Researcher: The target is a cyclophilin-like fold protein from Furfurilactobacillus, possibly just one domain of it: MLIMLSDTLTGSANQQSSNSNIVVQIGRQRFKATLNDSVAARNLQRKLPMSVKFCNSPGFEEKIADLKQPLRISGMTAGGNPDVGSIAYWSPDQRLVFYWGNVGYYQGIHIIGHFDGNKFRKTVQHLGPKQTVTIRATK

The starting design is a 76-residue minibinder: MSEEAREIVAAVRAGPNDDFGKRFKAHALEVLEQHGAGQLTVFAVHDLYDLVKKNPDKVTEEQAEVVSRIRKLLAQ

Predicted structure:
Amino acid sequence: MLIMLSDTLTGSANQQSSNSNIVVQIGRQRFKATLNDSVAARNLQRKLPMSVKFCNSPGFEEKIADLKQPLRISGMTAGGNPDVGSIAYWSPDQRLVFYWGNVGYYQGIHIIGHFDGNKFRKTVQHLGPKQTVTIRATK
Amino acid sequence: MSEEAREIVAAVRAGPNDDFGKRFKAHALEVLEQHGAGQLTVFAVHDLYDLVKKNPDKVTEEQAEVVSRIRKLLAQ
């Protein structure tokens, strides 16, 4: 496609290095977070707003939610090493992941963003099973 | 093998023997045996973690605690 020589293929759309701000709403609390400029993060951004149900990940300091559709991961590394407050995509099972502790490197984890500050941690750690979380863009 | 590793092995062996329980034991013991022998592979660790991550509804509270203790042991 001729028009695509500048817009989608070059990444100049194109300013793909910019991060985007989101709000994660858990119950009546709202937490700011920042998506990075990865292909999976941009793909998630285009699907907002969304509501997803989070569940426990037994033995790991993470909470997991199944997505209805997979995210694109082309060009991303095979895995990642999330930290406390990382937001990631687990590609083998198409899950969104919130980290409230350190779990270490894992193949299939693709880091797509991070909570702003540290106010999220206690609320994420105590997400009830099948608790609905709403995610929306701020711009 | 450390005292913590021996305690984890005992906890694993005491666990359930249903189909998932047998798989959990096999993978957890393999990680612990390789670790104690100084021969731990990323494949053994990945196999255990994959089993748990792909079957969250089947993991008992005791098995979840075993996973947490193994993760702490391997981080030393």

Where do they meet?

Modeller: Binder helices 3 and 4, and the loop between them, cover a site that includes the target's loop from P58 to E61, strand residues E62, I64 and R95, and Y106 in another loop. Every structure and binding change here is a computational prediction, not an observation.

Researcher: Call the best design so far the parent. Is the binder mutation Y49E predicted to improve on it?

Modeller: No, it is a big step backward. Y49, on helix 3, rests against the target's F60 and Y106, whereas the glutamate candidate has no reliable placement. A small, charged side chain probably suits those aromatic rings poorly.

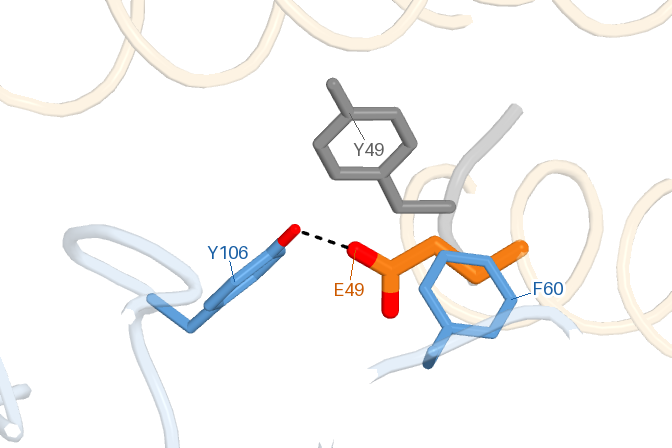
Y49E beside the target's F60 and Y106, with the old side chain gray, the new one orange and target residues blue. Only one of the repeated predictions is pictured each time, with dashes for its possible hydrogen bonds; the text goes by what most predictions agree on, which may be fewer bonds.

Researcher: I'm tempted to drop D50V with A64N from the panel. Would I miss a better binder?

Modeller: No, drop it; predicted binding declines steeply. D50, on helix 3, has a backbone hydrogen bond with the target's Y106, and A64, on helix 4, touches its P58. The candidate's position is uncertain, and either mutation could be responsible.

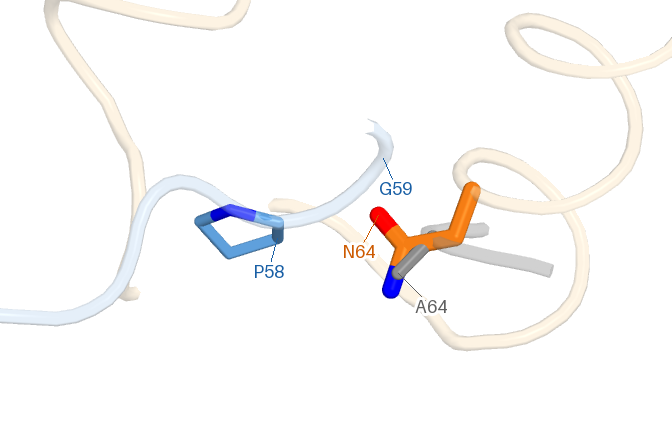
A64N near the target's P58 and G59.

Researcher: Would V59I tighten or loosen the grip?

Modeller: Loosen it greatly, by prediction. V59, in the binder's loop, leans on the target's P58. Isoleucine is only one carbon larger, yet the candidate finds no convincing fit, which suggests little spare room.

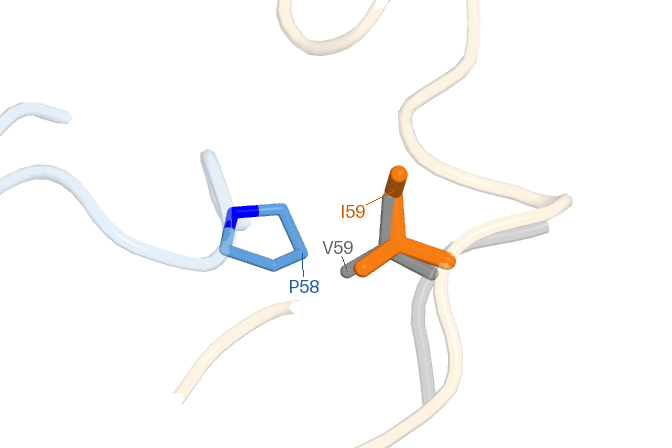
V59I beside the target's P58.

Researcher: I need a binder at least as good as the parent. Does Y49R with D50Y clear that bar?

Modeller: No, it is predicted to fall short. The pair replaces both the ring against the target's F60 and Y106 and the aspartate bonded to Y106. The modelled arrangement is too doubtful to read new contacts or apportion blame.

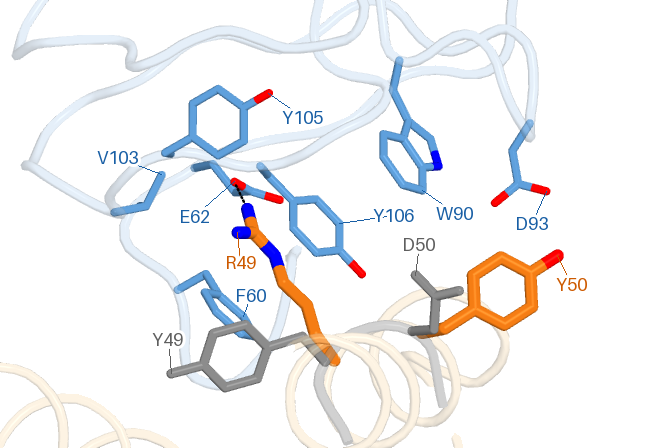
Y49R and D50Y amid target residues including F60, W90 and Y106.

Researcher: What's V59Y likely to do to binding?

Modeller: Likely diminish it severely. Valine's contact with the target's P58 gives way to no dependable pose. As with isoleucine, I infer that extra bulk is unwelcome.

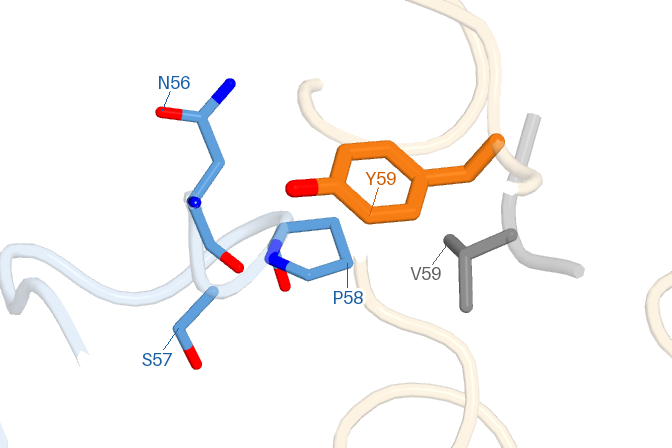
V59Y near the target's N56, S57 and P58.

Researcher: True or false: compared with the parent, Y49R with D50Q changes binding very little.

Modeller: False; predicted binding deteriorates. R49 still lies against the target's F60 and Y106, but Q50 only grazes W90 and Y106, without aspartate's hydrogen bond. The binder's V52 and K53 both lose touch with F60, V52 shifting to P58. Binder H46 trades packing for a hydrogen bond with Y106, and K54 gains a salt bridge to the target's D93, but these apparently don't compensate.

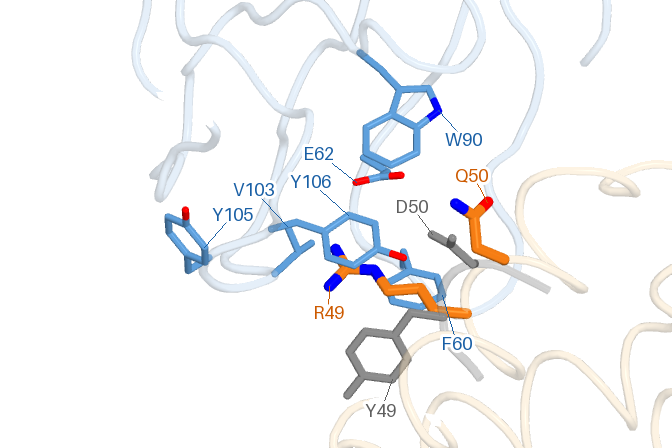
Y49R and D50Q among target residues including F60, W90 and Y106.

Researcher: Is P56D predicted to be an improvement on the parent?

Modeller: No, a major step backward. P56, in the binder's loop, sits against the target's I64, and with aspartate no trustworthy complex emerges. Proline offers a nonpolar ring and restrains the backbone; losing either might matter.

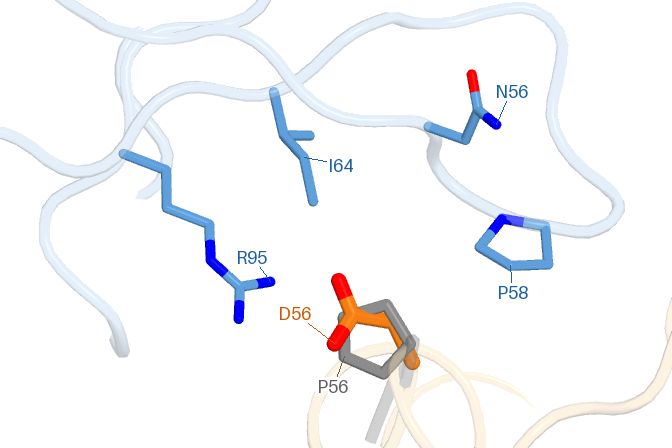
P56D laid onto the earlier design's pose, near the target's N56, P58, I64 and R95.

Researcher: And if I leave out P56S, do I miss a better binder?

Modeller: No, binding is expected to decline, though less than with aspartate. Serine also removes the ring that meets the target's I64 and leaves the docking unsettled. Since serine is neutral, charge alone seems not to explain this position.

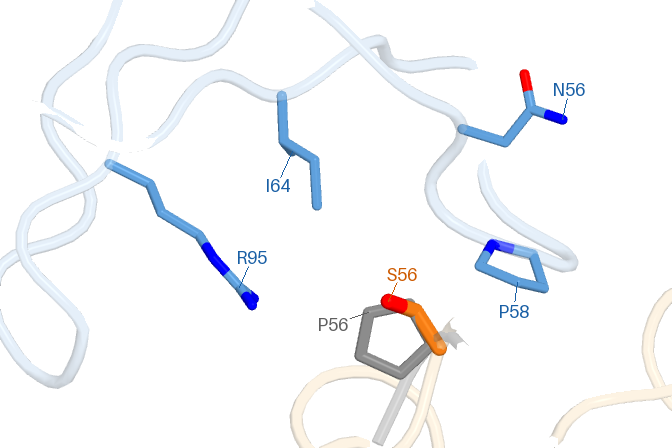
P56S near the target's N56, P58, I64 and R95.

Researcher: Would A64V tighten or loosen the hold?

Modeller: The prediction is a much looser hold. Alanine's methyl group meets the target's P58, while the valine candidate cannot be placed with confidence. Branching probably crowds this spot, consistent with the earlier candidate containing A64N.

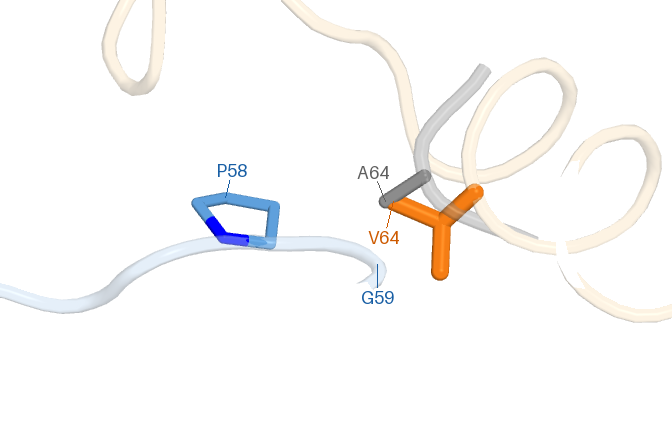
A64V beside the target's P58 and G59.

Researcher: Does K53R at least match the parent?

Modeller: Yes, and it far surpasses it in predicted binding, becoming the new parent. On helix 3, both lysine and arginine lie along the target's F60 and Y106, form a salt bridge with E62 and have a backbone hydrogen bond with R95. Unchanged partners don't explain the gain, though arginine's flat guanidinium group may sit better among rings while pairing with the carboxylate.

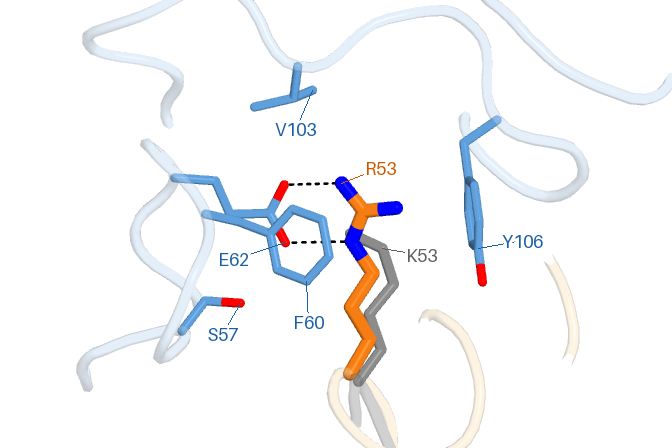
K53R with the target's S57, F60, E62, V103 and Y106.

Researcher: What's H46R likely to do?

Modeller: Likely enhance binding, so it joins K53R in the parent. Histidine, on helix 3, rests on the target's Y106; arginine instead lies against Q107 and hydrogen bonds to it. Its reach and hydrogen bond donors plausibly suit that amide.

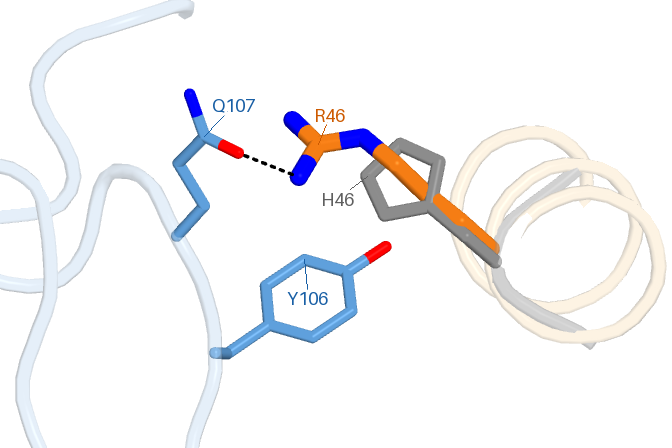
H46R beside the target's Y106 and Q107.

Researcher: True or false: E61D in the binder changes binding very little.

Modeller: True, as modelled, and the parent stays. Neither acid makes lasting contact with the target from this helix 4 position, and the charge is preserved.

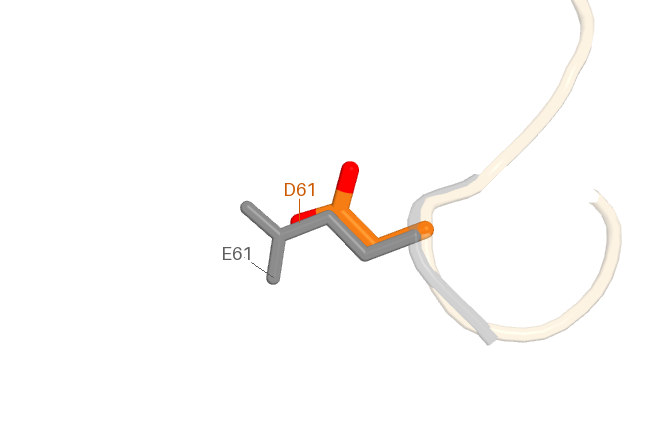
E61D, with no target residue close enough to be drawn.

Researcher: Is Y49M predicted to improve on the parent?

Modeller: No, it is a large step backward. Methionine still touches the target's F60 and Y106, but the binder's R46 loses its hydrogen bond to Q107. Being hydrophobic seems insufficient: tyrosine's rigid ring may help seat the helix, and every candidate lacking it fares worse.

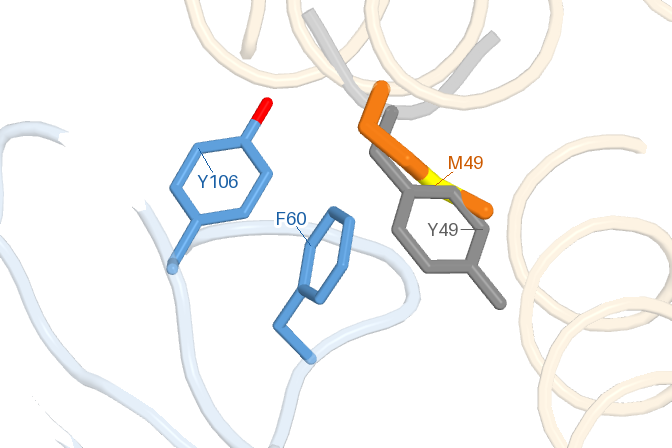
Y49M against the target's F60 and Y106.

Researcher: I'm inclined to drop R53K. Would that cost me a better binder?

Modeller: No, drop it; computed binding declines. Lysine keeps arginine's partners on the target, F60, Y106, E62 and R95, and even adds W90, while the binder's P56 picks up P58. More contacts need not mean a better fit, and the reversal supports a preference for arginine itself.

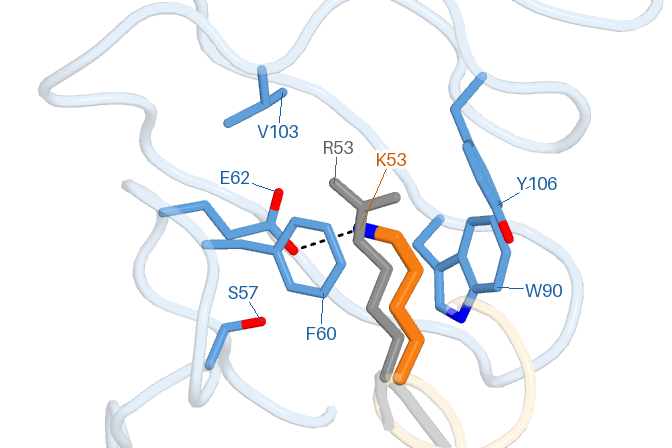
R53K among target residues including F60, E62, W90 and Y106.

Researcher: Would P56A with S68E tighten or loosen the grip?

Modeller: Loosen it sharply, in the prediction. A56 touches the target's P58 instead of I64. On helix 4, S68 only brushes the target's G59, whereas E68 brings negative charge near the target's E61. Lost packing and repulsion are both plausible, but I can't separate them.

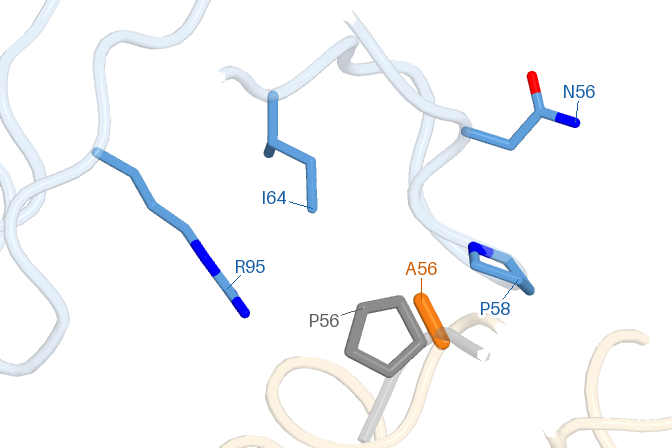
P56A near the target's N56, P58, I64 and R95.

Researcher: Does Q39R with F43E clear the parent's bar?

Modeller: Yes, it is predicted to surpass it, and both mutations carry forward. Neither position 39, in a loop, nor 43, on helix 3, touches the target consistently before or after. The contacts don't explain the gain, and neither mutation can take the credit alone.

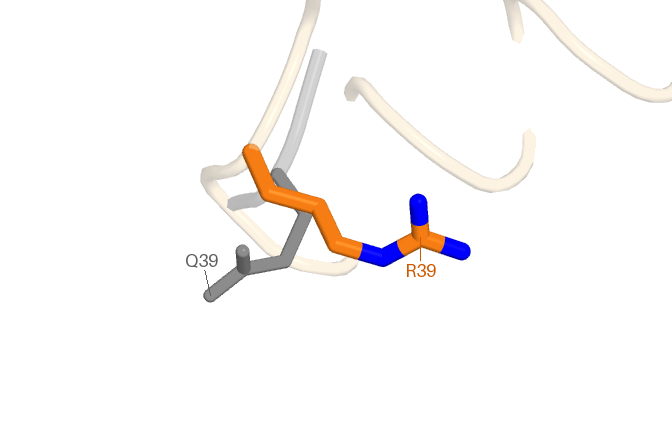
Q39R, with no target residue near enough to be drawn.

Researcher: Which design comes out best overall?

Modeller: The one carrying Q39R, F43E, H46R and K53R. It has a confidently modelled interface and is predicted to bind far better than the start: MSEEAREIVAAVRAGPNDDFGKRFKAHALEVLEQHGAGRLTVEAVRDLYDLVRKNPDKVTEEQAEVVSRIRKLLAQ

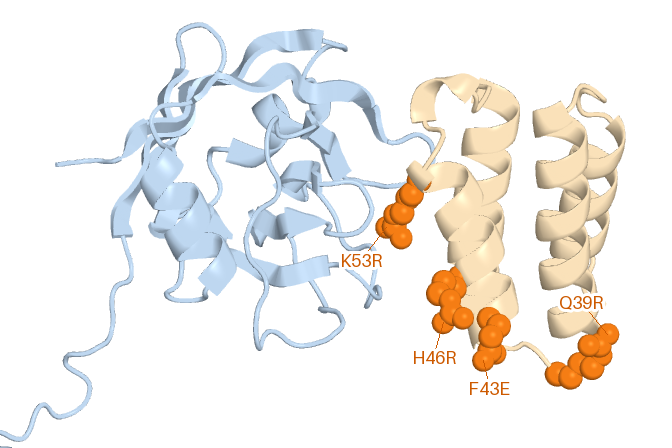
The final complex, with the target pale blue, the binder pale orange and side chains that differ from the start as orange spheres.

Researcher: So what does this target want from a binder?

Modeller: The predictions favor covering the target's F60 and Y106 with tyrosine at binder position 49 and arginine at 53, which also pairs with the target's E62. Arginine at 46 reaches the target's Q107. Aspartate at 50 hydrogen bonds to Y106 and looks worth keeping, though it is never changed alone. Proline is favored at 56 against the target's I64, with compact valine at 59 and alanine at 64 against its P58.

Binder V52, V67 and R71 also meet F60, with R71 bonding to the target's E61 and the backbone of G59 and N102, while binder K54 touches W90; no candidate tests these. R39 and E43 are favored as a pair, for unclear reasons.

The predictions argue against losing the ring at 49, adding bulk at 59 or 64, replacing the proline at 56 and, more tentatively, placing an acid at 68 near the target's E61.